Designing a minibinder for the flagellar chaperone FliS

The target is the flagellar secretion chaperone FliS, from Pseudomonadota.

Target sequence: MMYGAKAYAQVGLETGINSASPHGLIVMLYEGAIEAIRKAKIYLEMQNIEMKTKSVDKALRIIKDGLTASLDVNAGGALAQQLLSLYDYIGKELILANAQNSPERMDTCIALLDDLRTAWLEIGQTATKS

Starting binder sequence: QFFFSEEALFRFLREYPEIVREMVEDFPAGDFEEEAREIERLIERARSPEERADLILFLLNAVVYARYGSPSDRRRVKRAMRALIREARRR

Backbone model:
């Protein structure tokens, strides 16, 4: 019998889905950030500034606390440093988009995140097809 | 080389379970929608913050495998979700 609050985690371990593909997790974080920004655009169209700001904050949490904080710049060298700079740019652009209520700047953020998502998805698919 | 720390990624997921739940809701499980809805009910009725986080992470992992995994991963996901639901009924 599994003990205490860990019973559900143990089922994940025993069935082999306790750890999602790290590559798939990164793709999902990009998709999550993109969807949060799309929702912010919808709330902005509805003139619901409170929910627009909450949606932007969600995207910022994913970008900063999820993606940026998870980068291992020591292991990744120059390429990881380039990603760090790109995430910083996207975060700053999204802050400006939010402050200015600018759907055009939100679209810029979405386009950059989508390019990254596509590249990461392709890398994962190549690795799994061999 | 993979540039992301798995430890830091899972720490983020555990720290922001409501963000993770919303991502899962935005990206449906497809053929596993019934099972996913049952697990979402378990999340709603979780008895502790730790149990809630474990259920949310389980559901996210299942969705990731369902969307990006092989056909055998998809069969394994369905079995895993049903095993979780059976465990919940024992409690």
């Amino acid at each position: 019998m599994m003990y205490g609050a860990k019973a559900y985690a143990q089922v994940g371990l025993e069935t082999g889905i306790n750890s999602a593909s790290p590559h798939g997790l990164i793709v999902m974080l990009y998709e999550g950030a993109i969807e949060a920004i799309r929702k912010a655009k919808i709330y902005l169209e509805m003139q619901n500034i409170e929910m627009k700001t909450k949606s932007v904050d969600k995207a910022l949490r994913i970008i900063k606390d999820g993606l940026t904080a998870s980068l291992d710049v020591n292991a990744g060298g120059a390429l990881a440093q380039q990603l760090l700079s790109l995430y910083d740019y996207i975060g700053k652009e999204l802050i400006l988009a939010n402050a200015q209520n600018s759907p055009e700047r939100m679209d810029t953020c979405i386009a950059l995140l989508d390019d990254l998502r596509t590249a990461w998805l392709e890398i994962g698919q190549t690795a799994t097809k061999s | 080389q993979f540039f992301f720390s798995e430890e830091a990624l899972f720490r983020f997921l555990r720290e922001y379970p409501e963000i993770v739940r919303e991502m899962v809701e935005d990206f449906p499980a497809g053929d596993f929608e019934e099972e996913a809805r049952e697990i979402e009910r378990l999340i709603e009725r979780a008895r502790s913050p730790e149990e809630r986080a474990d259920l949310i992470l389980f559901l996210l992992n299942a969705v990731v495998y369902a969307r990006y995994g092989s056909p055998s991963d998809r069969r394994r996901v369905k079995r895993a979700m049903r095993a979780l639901i059976r465990e919940a009924r024992r409690r």

All structures and binding effects here are computer predictions, not measurements.

Trial 1. V64→Y. The predicted call: better than the starting design. Position 64 sits in the binder's fourth helix, where valine touches the target's A20 and G24. Tyrosine gives up A20, keeps G24 and extends to V27, M28 and L121. Glycine has no side chain, so G24 probably leaves room for a ring to lie against the helix and reach the hydrophobic residues beyond. This design becomes the reference, the best so far, on which the next change is made.

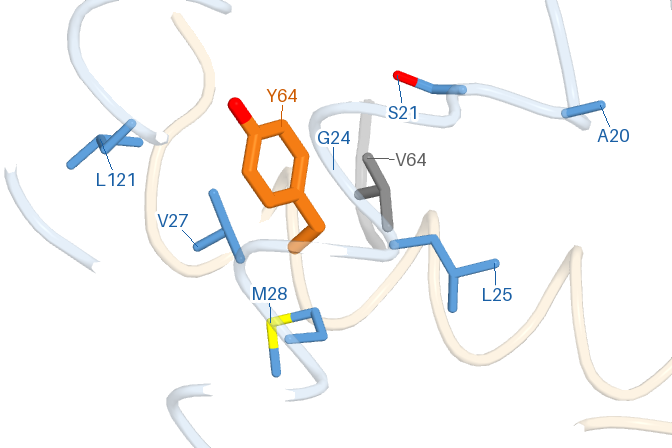
V64→Y near the target's G24, V27, M28 and L121, with the old side chain in gray, the new one in orange and target residues in blue. These views use one predicted model apiece and draw its polar contacts as dashes; the description keeps to bonds found in a majority of the models.

Trial 2. R47→V. Following this change, the target is predicted to be bound about as well as by the reference. Position 47 lies in a binder loop, and neither arginine nor valine makes a lasting contact with FliS. Trading a long, charged side chain for a short, hydrophobic one seems to matter little when neither engages the target. The reference keeps R47.

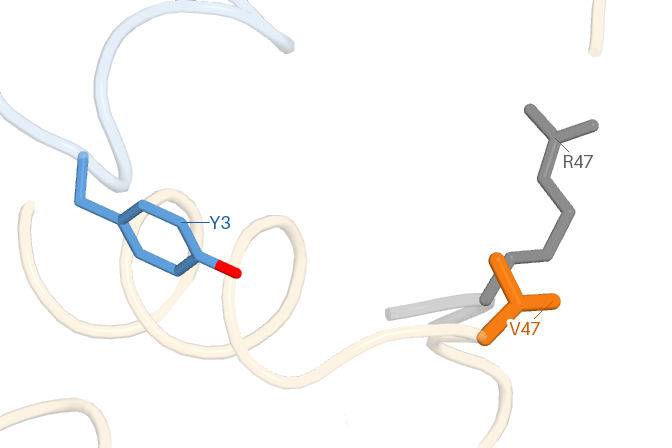
R47→V, with the target's Y3.

Trial 3. Y16→A and M23→K. Predicted affinity following these changes turns out far lower. The binder's Y16, in the loop after its first helix, rests against the target's R61 and D65 and hydrogen-bonds to D65, whereas alanine only grazes R61. In the binder's second helix, M23 covers the target's M28, L29 and G32. Lysine keeps only M28 of these and forms salt bridges with E31 and E35, while the binder's D26 loses its salt bridge to the target's K39. The new charge pairs apparently cannot make up for what is lost, though the cost cannot be divided between the changes. Both are dropped.

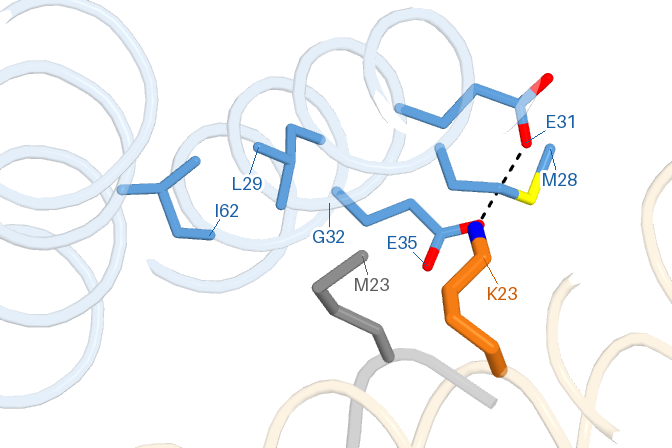
M23→K, with the target's M28, L29, E31, G32 and E35.

Trial 4. E22→V. Modelled binding after this change is far worse than that of the reference. From the binder's second helix, E22 forms salt bridges with the target's K39 and K58. Valine still touches K58 but has no charge to offer either lysine. With this change made alone, the likely lesson is that this positive patch needs an acidic partner and that simple contact is a poor substitute. E22 stays.

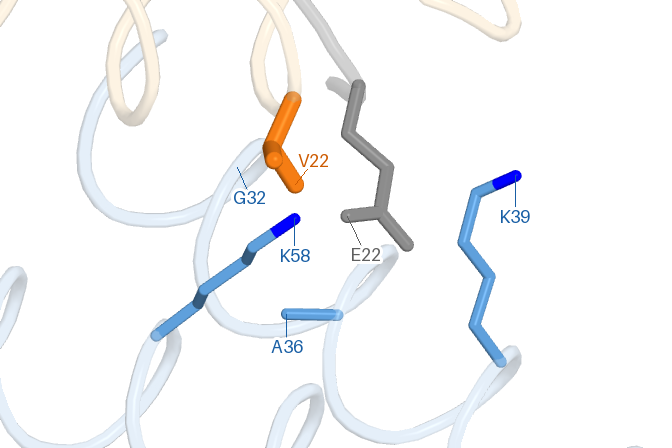
E22→V, with the target's K39 and K58.

Trial 5. F10→P. In the predictions, this change appears to compromise binding severely. F10, in the binder's first helix, touches the target's A20, and proline makes no steady contact. The losses spread along the chain: the binder's F4 lets go of the target's L67 and Y87, and the binder's E6 leaves the target's P22. Proline cannot donate the backbone hydrogen bond that a helix relies on, so it may distort this whole segment as well as removing the aromatic ring. The change is discarded.

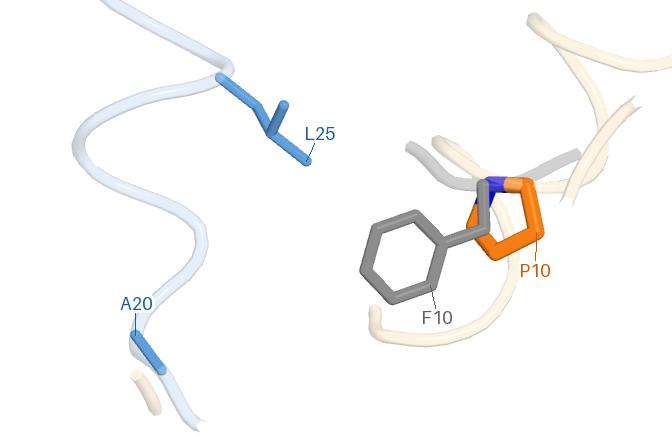
F10→P, with the target's A20 and L25.

Trial 6. F3→Y. The computed call: no real difference. F3 lies in the binder's N-terminal loop, where its backbone hydrogen-bonds to that of the target's D72 and its ring lies against G76 and L79. Tyrosine preserves all of this, and its added hydroxyl finds no new partner, which would explain the tie. The reference keeps F3.

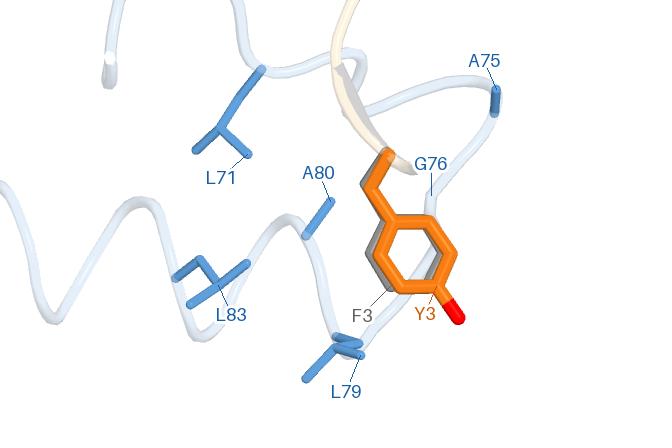
F3→Y, with the target's L71, G76 and L79.

Trial 7. A62→G and L84→Y. With these changes, the target is expected to be bound about as well as by the reference. Position 62, in the binder's fourth helix, has no steady target contact as either residue. L84, in the fifth helix, touches the target's Y8, and tyrosine loses that contact. The binder's E51 also parts from Y8, while its F58 picks it up. The contacts near the target's N-terminus seem able to rearrange at little net cost. Neither change is kept.

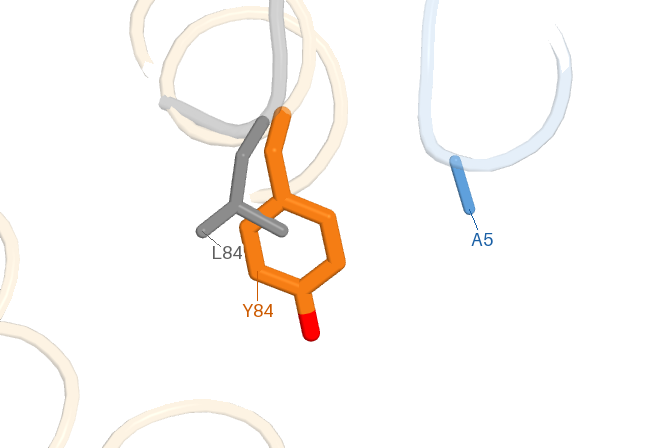
L84→Y, with the old binder laid onto the new pose and the target's A5 drawn.

Trial 8. F3→M and E87→D. Computed affinity following this pair turns out essentially unchanged. At binder position 3, methionine retains the backbone hydrogen bond to the target's D72 and the contact with L79, and trades G76 for L71, A80 and W120. A flexible hydrophobic chain thus seems able to stand in for the ring. In the binder's fifth helix, E87 touches the target's Y8 and V11, which the shorter aspartate no longer reaches. A gain and a loss may cancel, or both may be negligible. The reference stands.

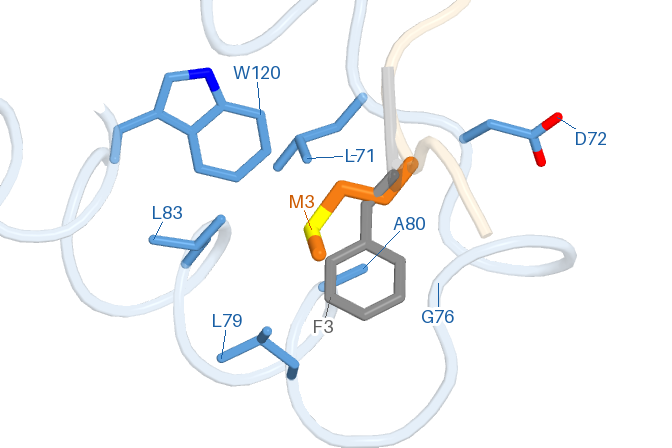
F3→M, with the target's L71, D72, L79, A80 and W120.

Trial 9. A62→L. Predicted binding after this change is on par with that of the reference. Like alanine and glycine before it, leucine at this spot in the binder's fourth helix makes no lasting contact with FliS. The helix carries several interface residues, but extra bulk at position 62 appears to have nothing on the target to grip. A62 remains.

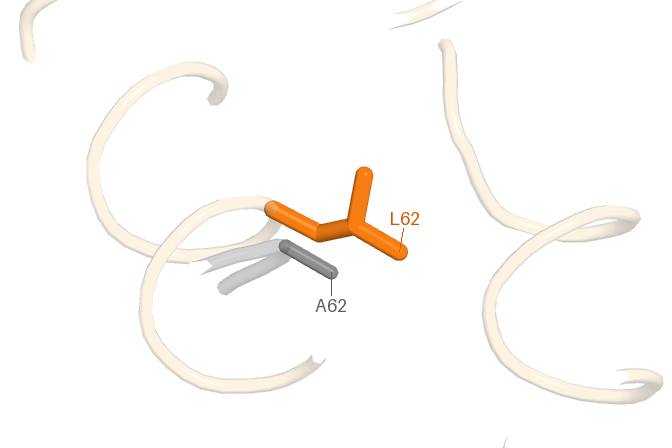
A62→L, with no target residue close enough to be drawn.

Trial 10. R67→H and Y68→K. According to the models, these changes appear to weaken binding greatly. In the reference's fourth helix, R67 forms a salt bridge with the target's E31, while Y68 lies against the target's V27 and L121 and hydrogen-bonds to E31 and R117. The altered binder cannot be placed on the target with confidence, so its contacts are unknown. Plausibly, the shorter, mostly neutral histidine is a poor partner for E31, and lysine lacks the ring's flat surface while bringing positive charge near R117. Either change or both could be responsible, and neither is carried forward.

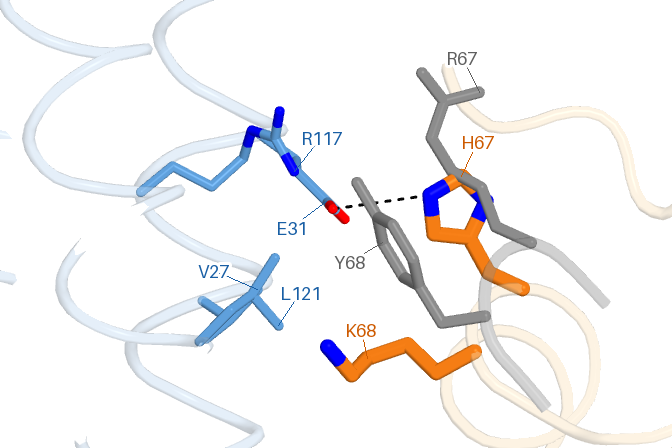
R67→H and Y68→K, with the target's V27, E31, R117 and L121.

Trial 11. F3→H and F10→N. The predicted call: worse. At binder position 3, histidine holds the backbone hydrogen bond to the target's D72 but loses G76 and L79. At position 10, asparagine touches the target's Y3 in place of A20. Both changes replace a hydrophobic ring with a smaller, more polar group. That fits the tolerance for tyrosine and methionine at position 3 and the poor showing of proline at position 10, but does not tell us which matters here. Both phenylalanines stay.

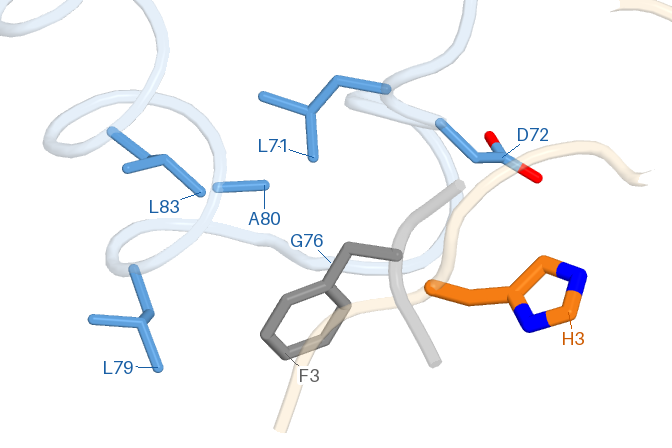
F3→H, with the target's D72, G76 and L79.

Trial 12. M23→I and V77→W. Following these changes, the target is predicted to be bound better than by the reference. At binder position 23, isoleucine keeps methionine's contacts with the target's M28, L29 and G32 and adds I62, preserving the hydrophobic character that lysine lacked. In the binder's fifth helix, V77 only brushes the target's I17, whereas tryptophan settles against both I17 and S19. The binder's Y64 also gains a hydrogen bond to the target's H23, though the binder's Y16 loses its bond to D65. Fuller packing is a reasonable explanation, but neither change can be credited alone. Both enter the new reference.

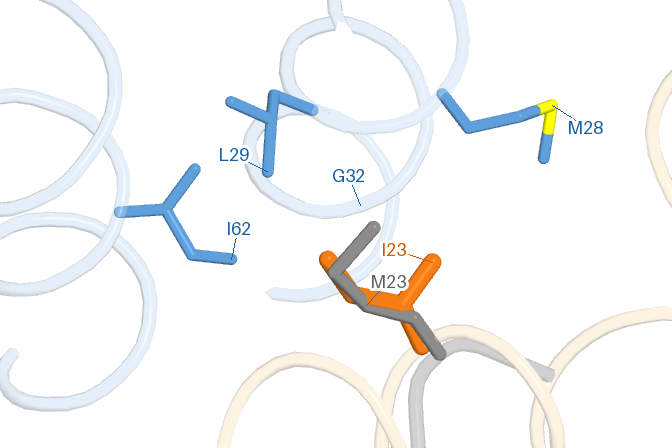
M23→I, with the target's M28, L29, G32 and I62.

Trial 13. Y16→E and L84→D. Modelled affinity following this pair turns out about the same. At binder position 16, glutamate exchanges tyrosine's contact with the target's D65 for a salt bridge to R61. At position 84, aspartate leaves the target's Y8 and V11, touching L13 and hydrogen-bonding to the backbone of G16. The binder's pose also shifts, so this looks like an alternative arrangement of similar quality. Tyrosine at 16 appears replaceable, at least in this combination. The reference is unchanged.

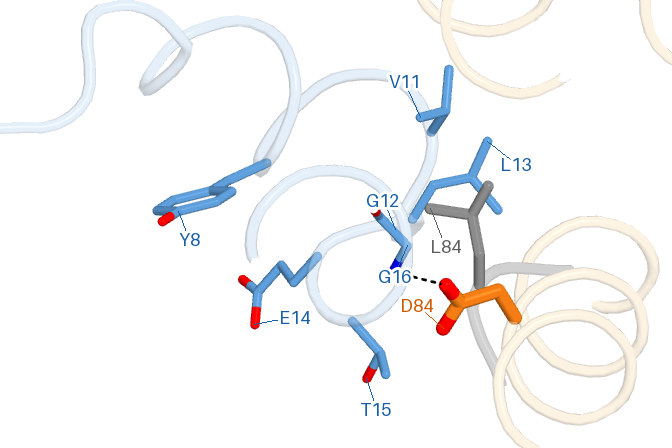
L84→D, with the target's Y8, V11, L13 and G16.

Trial 14. F2→I. Expected binding after this change is level with that of the reference. F2, in the binder's N-terminal loop, leans on the target's W120, while isoleucine finds no steady partner. Nearby, the binder's F4 gains a contact with the target's L83. That may compensate, or the ring contact so close to the chain's end may simply be worth little. F2 is retained.

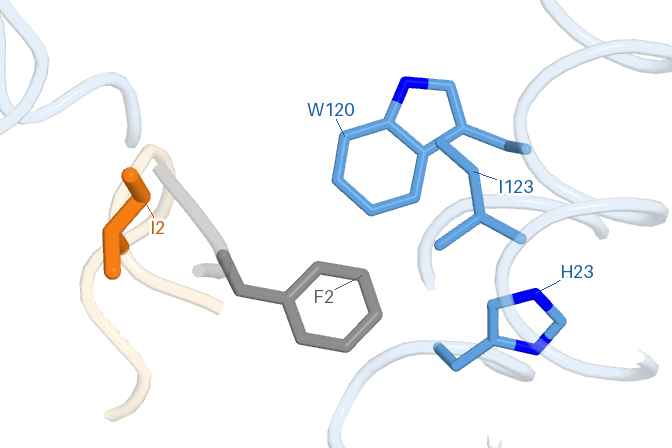
F2→I, with the target's H23, W120 and I123.

Trial 15. S5→R and L57→A. In the computed run, these changes appear to boost binding. S5, just before the binder's first helix, makes a backbone-to-backbone hydrogen bond with the target's S70. Arginine keeps it, adds hydrogen bonds to the backbone of the target's A69 and L71, and lies against D72. Its long side chain, rich in hydrogen-bond donors, is well suited to exposed backbone carbonyls. In the binder's fourth helix, L57 only skims the target's S19, A20 and L25, while the smaller alanine makes firmer contact with L25, perhaps by letting the helix sit closer. Their separate contributions are unknown, and both join the reference.

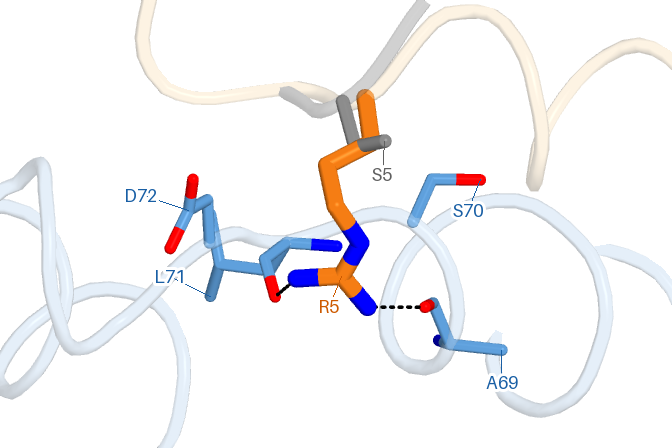
S5→R, with the target's A69, S70, L71 and D72.

Trial 16. Q1→S. The modelled call: no appreciable difference. The binder's first residue hydrogen-bonds to the target's H23 and touches W120 and I123, whereas serine makes only glancing contact with W120. As with position 2, contacts at the tip of the chain can be lost with little predicted effect, possibly because a free end is mobile. Q1 stays.

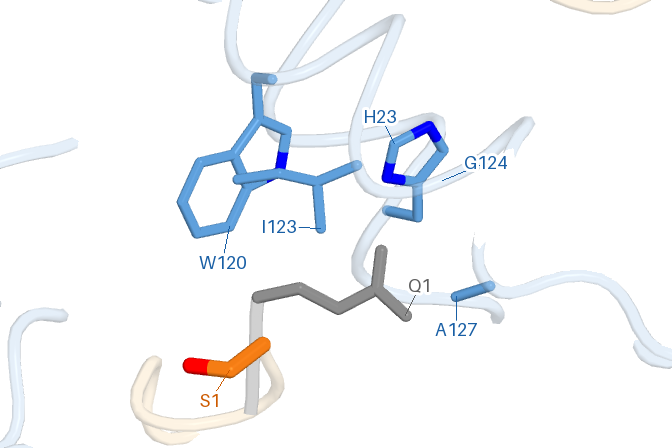
Q1→S, with the target's H23, W120 and I123.

The best design overall comes from trial 15 and carries S5→R, M23→I, L57→A, V64→Y and V77→W. It is predicted to bind far better than the starting design, and its interface is modelled with confidence.

Final binder sequence: QFFFREEALFRFLREYPEIVREIVEDFPAGDFEEEAREIERLIERARSPEERADLIAFLLNAVYYARYGSPSDRRRWKRAMRALIREARRR

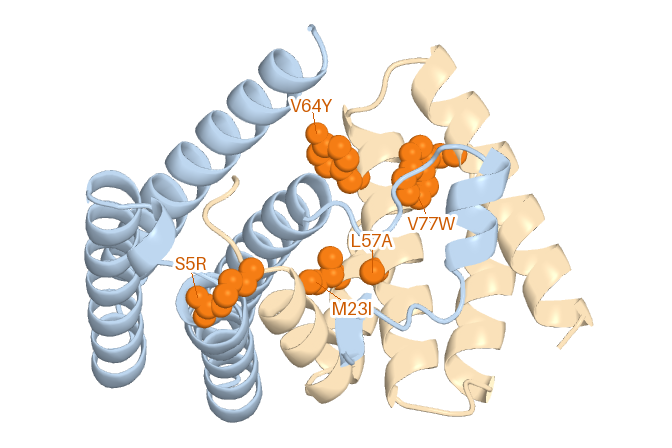
The final complex, with the target in pale blue, the binder in pale orange and the side chains that differ from the start as orange spheres.

So what does FliS want from a binder? The predictions favor hydrophobic coverage of the target helix running through G24, L25, V27, M28 and G32. The clearest single gain is tyrosine at binder position 64, which spans from that helix to the target's L121. They also favor isoleucine at binder position 23 together with tryptophan at 77, the latter against the target's I17 and S19, and alanine at 57 together with arginine at 5, which bonds to the target's backbone at A69 to L71.

Around that surface, the predictions favor matched charges and hydrogen bonds: an acid at binder position 22 for the target's K39 and K58, and the binder's R67 and Y68 kept together facing the target's E31. They favor a sizeable hydrophobic residue at binder position 3 and keeping phenylalanine at 10. The binder's F4 and F12 also make broad hydrophobic contacts, though neither is varied here. Binder positions 1, 2, 47, 62, 84 and 87 tolerate the changes tried, with no predicted gain.

The models argue against proline at binder position 10 and against trading the acid at 22 for a small hydrophobic residue. They also disfavor three combinations: smaller polar residues at 3 and 10, alanine at 16 with lysine at 23, and histidine at 67 with lysine at 68.